User: What is the target, and where does the nanobody sit?

Target sequence: MESEQIRTWLELMRLPYEYDEETRTYVTTYDIEGRSVRVLISPNKPEWIKVRVRLGRIDKIPEENQLSVLREMLVQNFELDDVTFSMDDNGVLYSENDIPRSSNLENFHSEMTAVVLGSLTFVREIGPKYGLDEKDLFE

Starting nanobody: EVQLVESGGGLVQAGGSLRLSCVASGITSNLNFAAWYRQPPGNERDWVATIYRKYTLYADSVKGRFTVSRDNAKNTLYLQMNSLEPEDTATYYCWDHKSKIWGQGTLVTVSS

Computed backbone of the complex, before any changes:
């Protein structure tokens, strides 16, 4: 079963998690700089696992700064390894990566932490710089 | 090729301290994305700490007691371990994410 692999890896890493049956998504949490950063882990395509951190919403950034935020996210995509910044159809911003199911436990955990730590680039250098309020980070 | 060599392990009394080192050699590794893992006797390898660029993360079991750091000039990753407990007994391994390699490990034994 596709989601059993994710559960097994989280349990072997001794990470507490919640599971949302409707979206087939596991959630684990990292505490970084006094913030609870939720990591979303779900099946994606038959051979892949998607790991995402929700960074915020584009519509919570002043309209005059939204292009600058999106430009900066693309610039960071060019510079960062193992992490991609993205936006969905609803304007939600993410830090994300795909992990092959053929990977191993340690690489899975390493890729997850890259997504989490990459999100700090957004927190320190993009979102608040262009007017995203503290209360809207990770929302 | 990239090689990782851990050192600094040994026998220490509970409450004591040790500093582990992981020296990287090779043309592609700066240890910008690296981690410490540990394997207790007869158990699976557990994550301990990660460094990614200027950010660090720690497992809950070591938070506040262990500190990971990096010296870029020496291509060396460190793990400062304070307030050691018998449960910290393990072989400690360095992991470099970019090259996907492990070091050979260094044994830490904490006696009660």
């Amino acid at each position: 079963m596709e989601s059993e692999q994710i559960r097994t890896w989280l349990e072997l890493m001794r990470l507490p998690y919640e599971y949302d049956e409707e979206t087939r998504t596991y959630v684990t949490t990292y505490d970084i700089e006094g913030r609870s950063v939720r990591v979303l882990i779900s099946p994606n395509k038959p051979e892949w696992i998607k790991v995402r951190v929700r960074l915020g919403r584009i519509d919570k950034i002043p309209e005059e700064n939204q292009l600058s935020v999106l430009r900066e996210m693309l610039v960071q995509n060019f510079e960062l390894d193992d992490v991609t910044f993205s936006m969905d159809d609803n304007g939600v911003l993410y830090s994300e990566n795909d992990i092959p199911r053929s990977s191993n436990l340690e690489n899975f955990h390493s890729e997850m932490t890259a997504v989490v730590l990459g999100s700090l680039t957004f927190v320190r250098e993009i979102g608040p710089k262009y007017g995203l309020d503290e209360k809207d980070l990770f929302e | 090729e990239v090689q990782l060599v851990e050192s600094g392990g040994g026998l220490v009394q509970a409450g004591g301290s040790l500093r582990l080192s992981c020296v990287a050699s090779g043309i592609t590794s700066n240890l910008n994305f690296a981690a410490w893992y540990r394997q207790p006797p007869g158990n699976e390898r557990d994550w301990v700490a990660t460094i990614y660029r200027k950010y660090t993360l720690y497992a809950d079991s070591v938070k506040g007691r262990f500190t990971v750091s990096r010296d870029n000039a020496k291509n060396t990753l460190y793990l400062q371990m304070n307030s050691l407990e018998p449960e910290d007994t393990a072989t400690y391994y360095c992991w470099d994410h970019k090259s996907k390699i492990w070091g050979q490990g260094t044994l830490v034994t904490v006696s009660s």

Advisor: It is a YbjN domain-containing protein from a Thorarchaeota archaeon. The site is a largely helical surface, with hydrophobic L117 and L120 and an acidic stretch around D81. All structures and binding outcomes here are predictions, with no measurements behind them. Numbering runs sequentially along each chain, without an antibody scheme. Each mutant is compared with the parent, the best design so far.

User: What does F33L+Y55E+L57P do to the nanobody?

Advisor: It is predicted to diminish binding. Originally, F33 in CDR1 meets target A114, while in CDR2, Y55 covers target L120 and R124, and L57 reaches target Y30, I32 and T113. The mutant cannot be placed reliably, perhaps because it gives up hydrophobic surface.

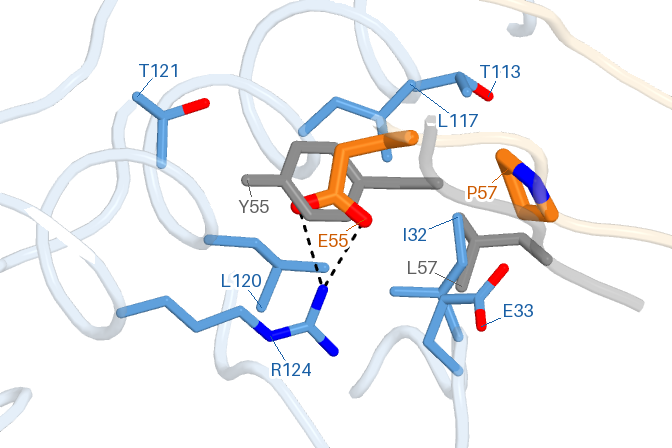
Y55E and L57P near target I32, L117 and R124, with old side chains gray, new ones orange and target residues blue. These views use one predicted model apiece and draw its polar contacts as dashes; the discussion ignores those that don't recur across predictions.

User: And R53Y+L57Y?

Advisor: This is a better predicted binder and becomes the parent. In CDR2, Y53 keeps arginine's contact with target L80 and adds a hydrogen bond to the D81 backbone. Y57 trades target I32 and T113 for L117, retaining Y30. These gains may outweigh a lost salt bridge between binder D46 and target R14.

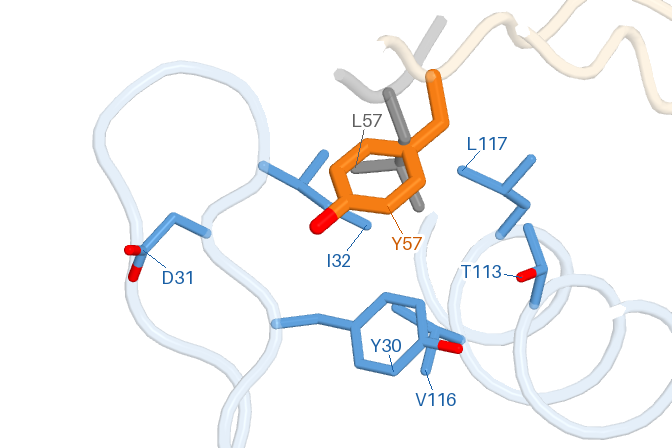
L57Y beside target Y30, I32 and L117.

User: How about Y52R+Y55F+Y57S?

Advisor: Predicted binding diminishes sharply, and no dependable pose emerges. All three parent tyrosines touch target L117, and Y52 in CDR2 also bonds to the target's D81 backbone. Arginine and serine may cover that leucine poorly.

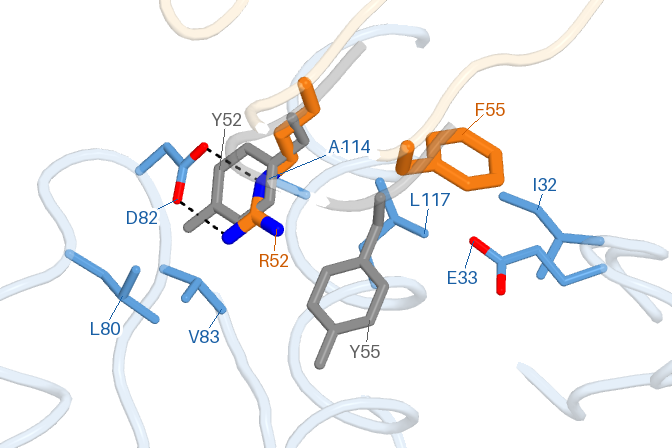
Y52R and Y55F near target L80, A114 and L117.

User: What about Y52N+Y53D?

Advisor: Predicted binding is essentially unchanged, so the parent stays. Both residues lose their hold around target L80 and D81. The nanobody shifts, bringing framework Y37 against target H109 and S110, and framework R45 against target E106, which may compensate.

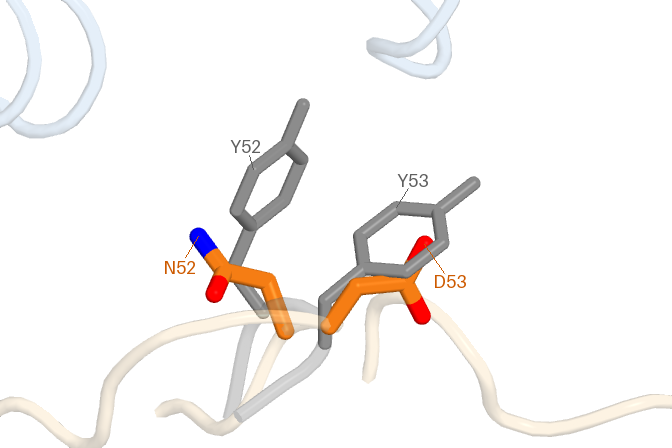
Y52N and Y53D, with the old binder laid onto the new pose and no target residue close enough to draw.

User: Y55F+T56N?

Advisor: It is a poorer predicted binder. Without its hydroxyl, residue 55 slides from target L117 and L120 toward T121 and E125, keeping R124. Residue 56 only grazes the target either way. Binder Y57 also rearranges, leaving target Y30, so CDR2 may sit less well.

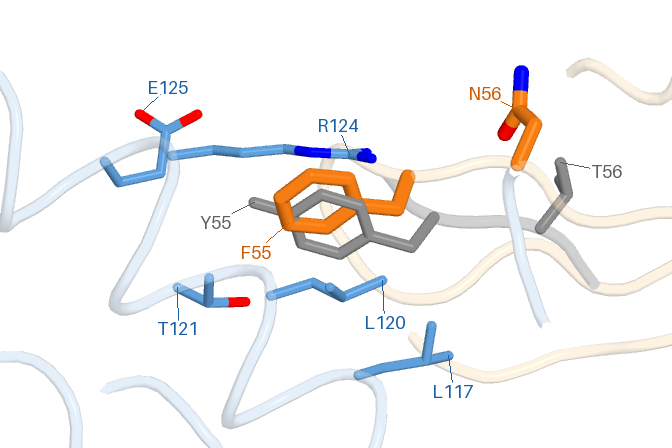
Y55F and T56N near target L117, R124 and E125.

User: What happens with Y53R+Y57L+S99T?

Advisor: These substitutions are predicted to diminish binding. Restoring arginine removes the hydrogen bond to target D81, although L57 reaches more target residues than tyrosine does. Residue 99 in CDR3 makes no lasting contact before or after, suggesting the tyrosine pair matters more.

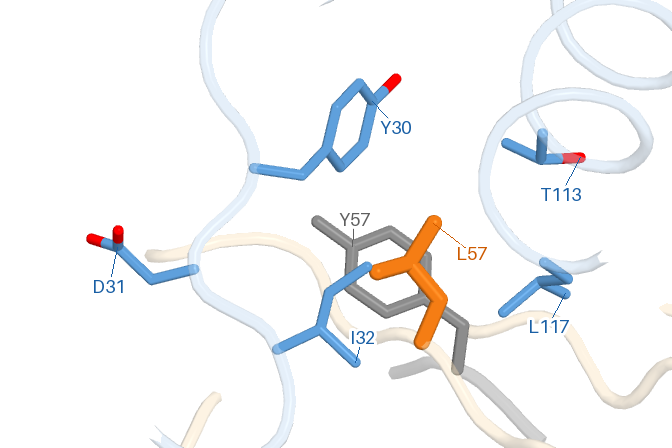
Y57L beside target Y30, I32 and L117.

User: And Y57K+W95Y?

Advisor: The mutant is a far poorer predicted binder, with an unresolved placement. Lysine puts charge where Y57 meets target Y30 and L117, and tyrosine shrinks the CDR3 ring resting against target S110. Either could be responsible.

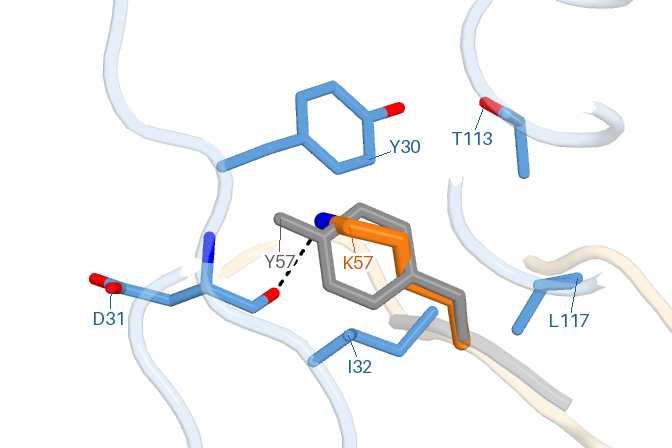
Y57K near target Y30 and L117.

User: Y53P+Y57V?

Advisor: Binding is predicted to diminish. Proline cannot supply tyrosine's hydrogen bond to target D81 and only brushes L80. The short valine touches target I32 and E33 instead of Y30 and L117, probably covering the hydrophobic patch less well.

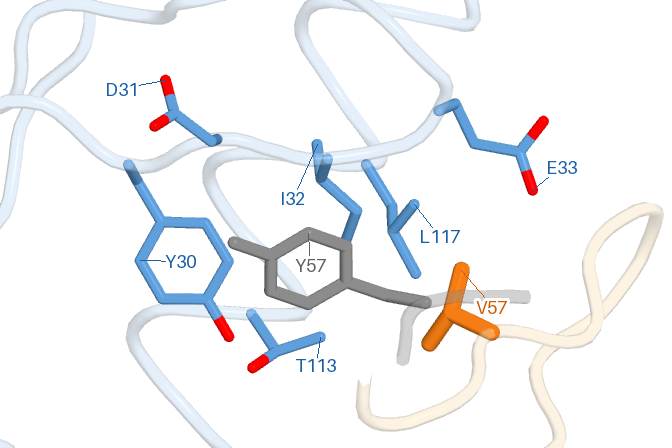
Y57V near target I32, E33 and L117.

User: How does Y53K+K54E+Y57L fare?

Advisor: It is a poorer predicted binder. K53 loses the bond to target D81, and L57 leaves target Y30 while keeping L117. In CDR2, E54 swaps lysine's salt bridge with target E125 for one with R124, but sits near E125, where repulsion may offset the gain.

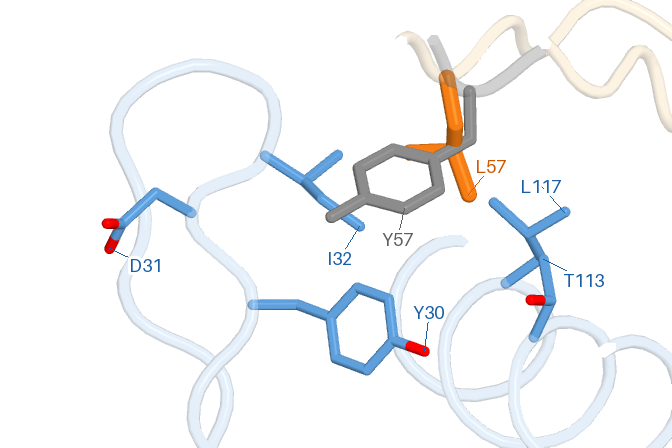
Y57L near target Y30, T113 and L117.

User: F33K+Y57I?

Advisor: This pair is predicted to diminish binding greatly, leaving the pose uncertain. The parent's F33 lies against target D82, S110 and A114. Lysine might suit the aspartate but be awkward to bury, and branched isoleucine may not span target Y30 and L117 as tyrosine does.

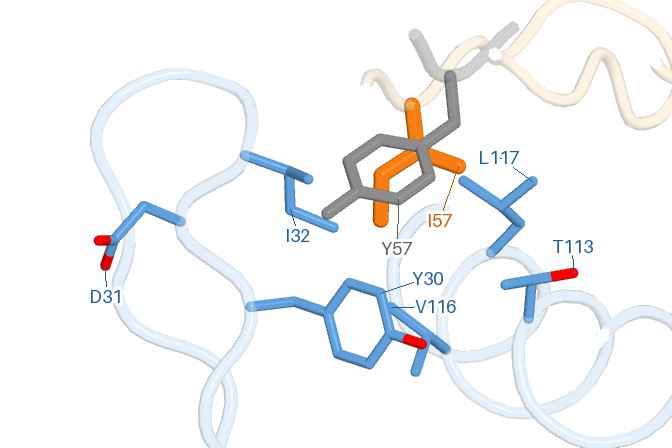
Y57I near target Y30, V116 and L117.

User: What of F33V+Y52M?

Advisor: Predicted binding diminishes steeply. Valine abandons phenylalanine's contacts and merely skims target L117. Methionine touches target T113 and L117 but loses tyrosine's bond to D81. Binder Y57 also leaves target L117, so shrinking both residues may unsettle their neighbors.

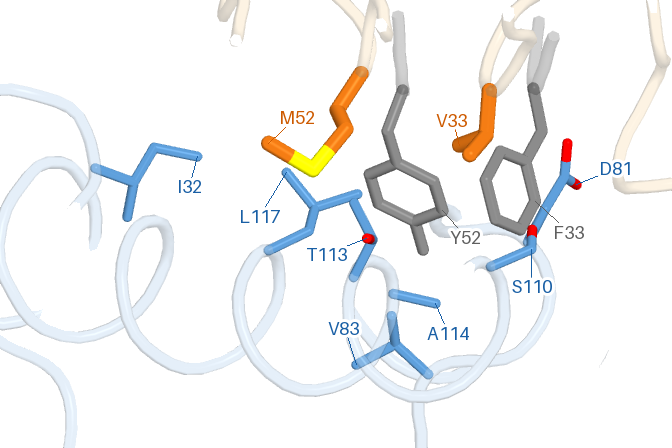
Y52M and F33V near target D81, A114 and L117.

User: Y53F+Y57E?

Advisor: It is a much poorer predicted binder, without a trustworthy pose. Phenylalanine lacks a hydroxyl to offer the target's D81 backbone, and glutamate brings charge to the hydrophobic spot by target Y30 and L117.

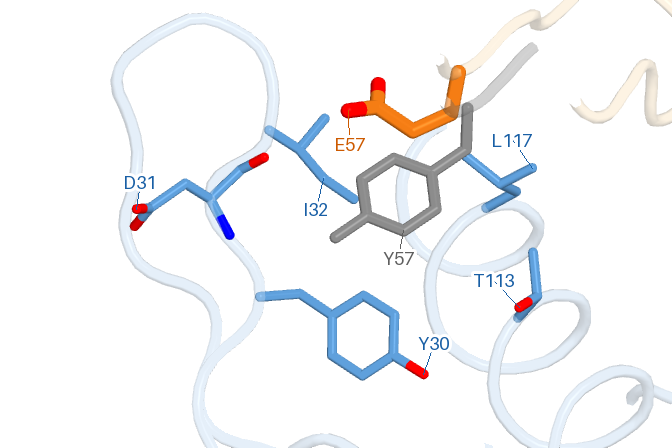
Y57E near target Y30, I32 and L117.

User: And Y52M+Y55N?

Advisor: The pair is predicted to boost binding greatly and becomes the parent. Flexible M52 gives up the bond to target D81 and nestles against L80 and L117. N55 replaces ring packing around target L117, L120 and R124 with a hydrogen bond to R124. The nanobody shifts, and its Y37 and R45 engage target H109, S110 and E106. Since M52 also appears in a far poorer mutant, its value seems to depend on context.

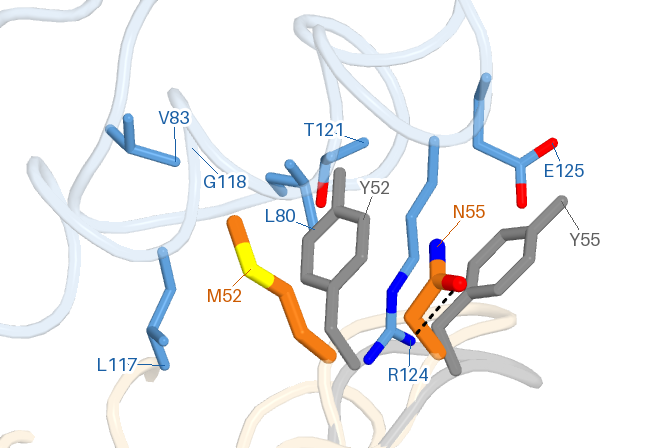
Y52M and Y55N near target L80, L117 and R124, with the old binder laid onto the new pose.

User: What does Y53F+K98I do?

Advisor: It is predicted to diminish binding severely, and its position is unclear. In this parent, Y53 touches target E79 and K98 in CDR3 touches target D81. Purely hydrophobic replacements probably suit this acidic edge poorly.

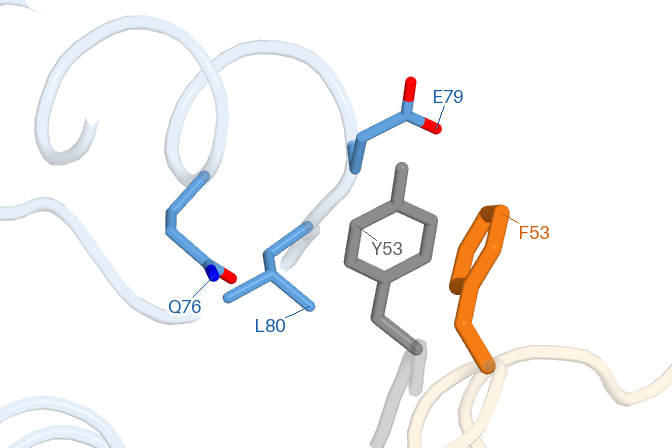
Y53F near target Q76, E79 and L80, with the mutant laid onto the parent's pose.

User: F33N+Y53G+Y58E?

Advisor: This is a better predicted binder, and it takes over as parent. N33 exchanges packing against target D81 and A114 for a hydrogen bond to the D81 backbone, while binder M52 gains A114. G53 leaves target E79, just brushing L80, and E58 in CDR2 loses a backbone bond to target E33. Smaller residues may let the loops settle, but no substitution is tested alone.

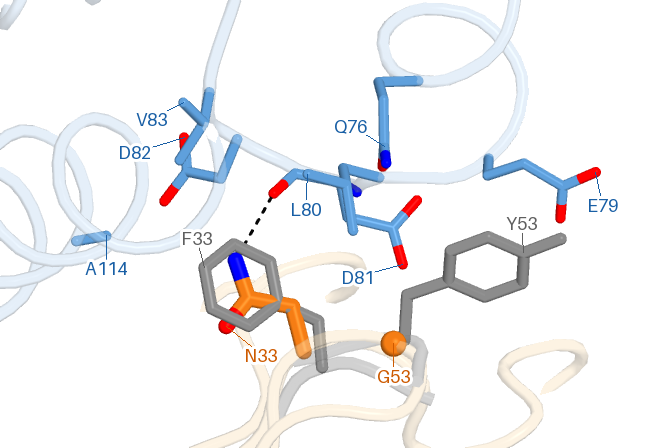
F33N and Y53G near target L80, D81 and A114.

User: How about N32L+N33Y+K100Y?

Advisor: Predicted binding diminishes heavily. The CDR1 asparagines' bonds to the target backbone at E79 and D81 disappear. Y33 bonds to the target's A114 backbone, apparently displacing binder M52. In CDR3, Y100 still hydrogen-bonds to target E111 but forfeits lysine's salt bridges with D82 and E111.

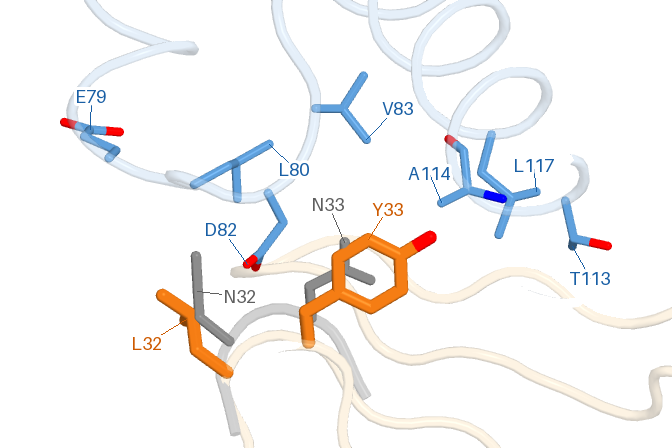
N33Y and N32L near target E79, D82 and A114.

User: S29K+Y57D?

Advisor: The result is a far poorer predicted binder that cannot be positioned with confidence. S29 in CDR1 hardly reaches target D81, whereas Y57 now lies along target L117, L120 and R124 and hydrogen-bonds to T121. Losing that ring for a short acid is the likelier cause.

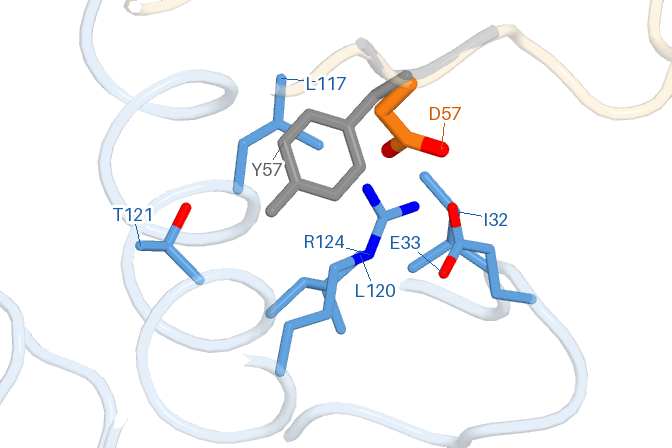
Y57D near target L117, L120 and T121, with the mutant laid onto the parent's pose.

User: And N32R+K98R?

Advisor: Predicted binding holds about level, and the parent is kept. R32 turns a hydrogen bond with the target's E79 backbone into a salt bridge, and R98 adds one with target D81. Binder M52 and H97 lose target A114 and S110, respectively, perhaps cancelling the benefit.

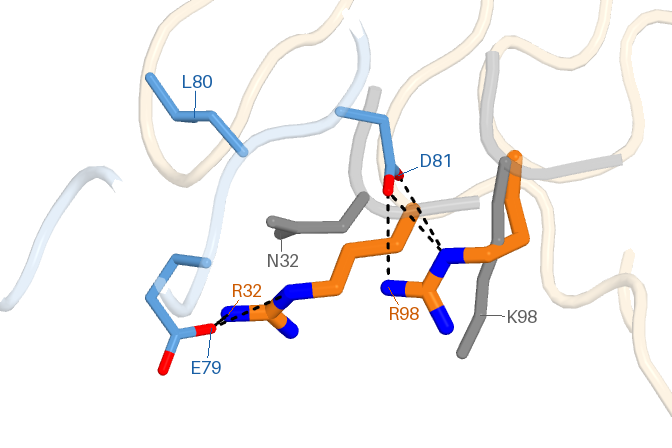
N32R and K98R beside target E79, L80 and D81.

User: Which design is best overall?

Advisor: It carries F33N+Y52M+R53G+Y55N+L57Y+Y58E and is a far better predicted binder than the start, with a confidently modelled interface.

Final sequence: EVQLVESGGGLVQAGGSLRLSCVASGITSNLNNAAWYRQPPGNERDWVATIMGKNTYEADSVKGRFTVSRDNAKNTLYLQMNSLEPEDTATYYCWDHKSKIWGQGTLVTVSS

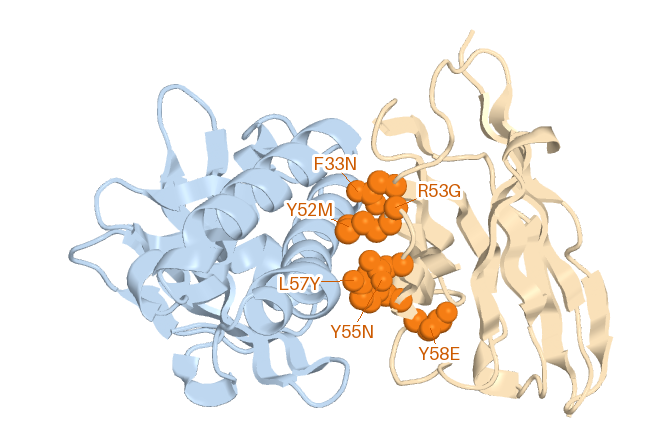
The whole final complex, with the target pale blue, the binder pale orange and side chains differing from the start as orange spheres.

User: What does this target want from a binder?

Advisor: The predictions favor hydrophobic cover for target L80, A114, L117 and L120, supplied by binder M52 and Y57. Every mutant replacing Y57 fares worse, though always alongside other substitutions.

Around that center, they favor polar partners: binder N32 and N33 for the target backbone at E79 and D81, N55 for target R124 and E125, and positive K100 for target D82 and E111. Binder Y37, W95 and W102 lay aromatic rings along the target helix from E106 to S110, while position 53 can be small in the final pose.

They argue against charge at binder position 57 and against hydrophobic replacements for the polar residues facing the acidic stretch. Extra salt bridges there do not necessarily boost predicted binding.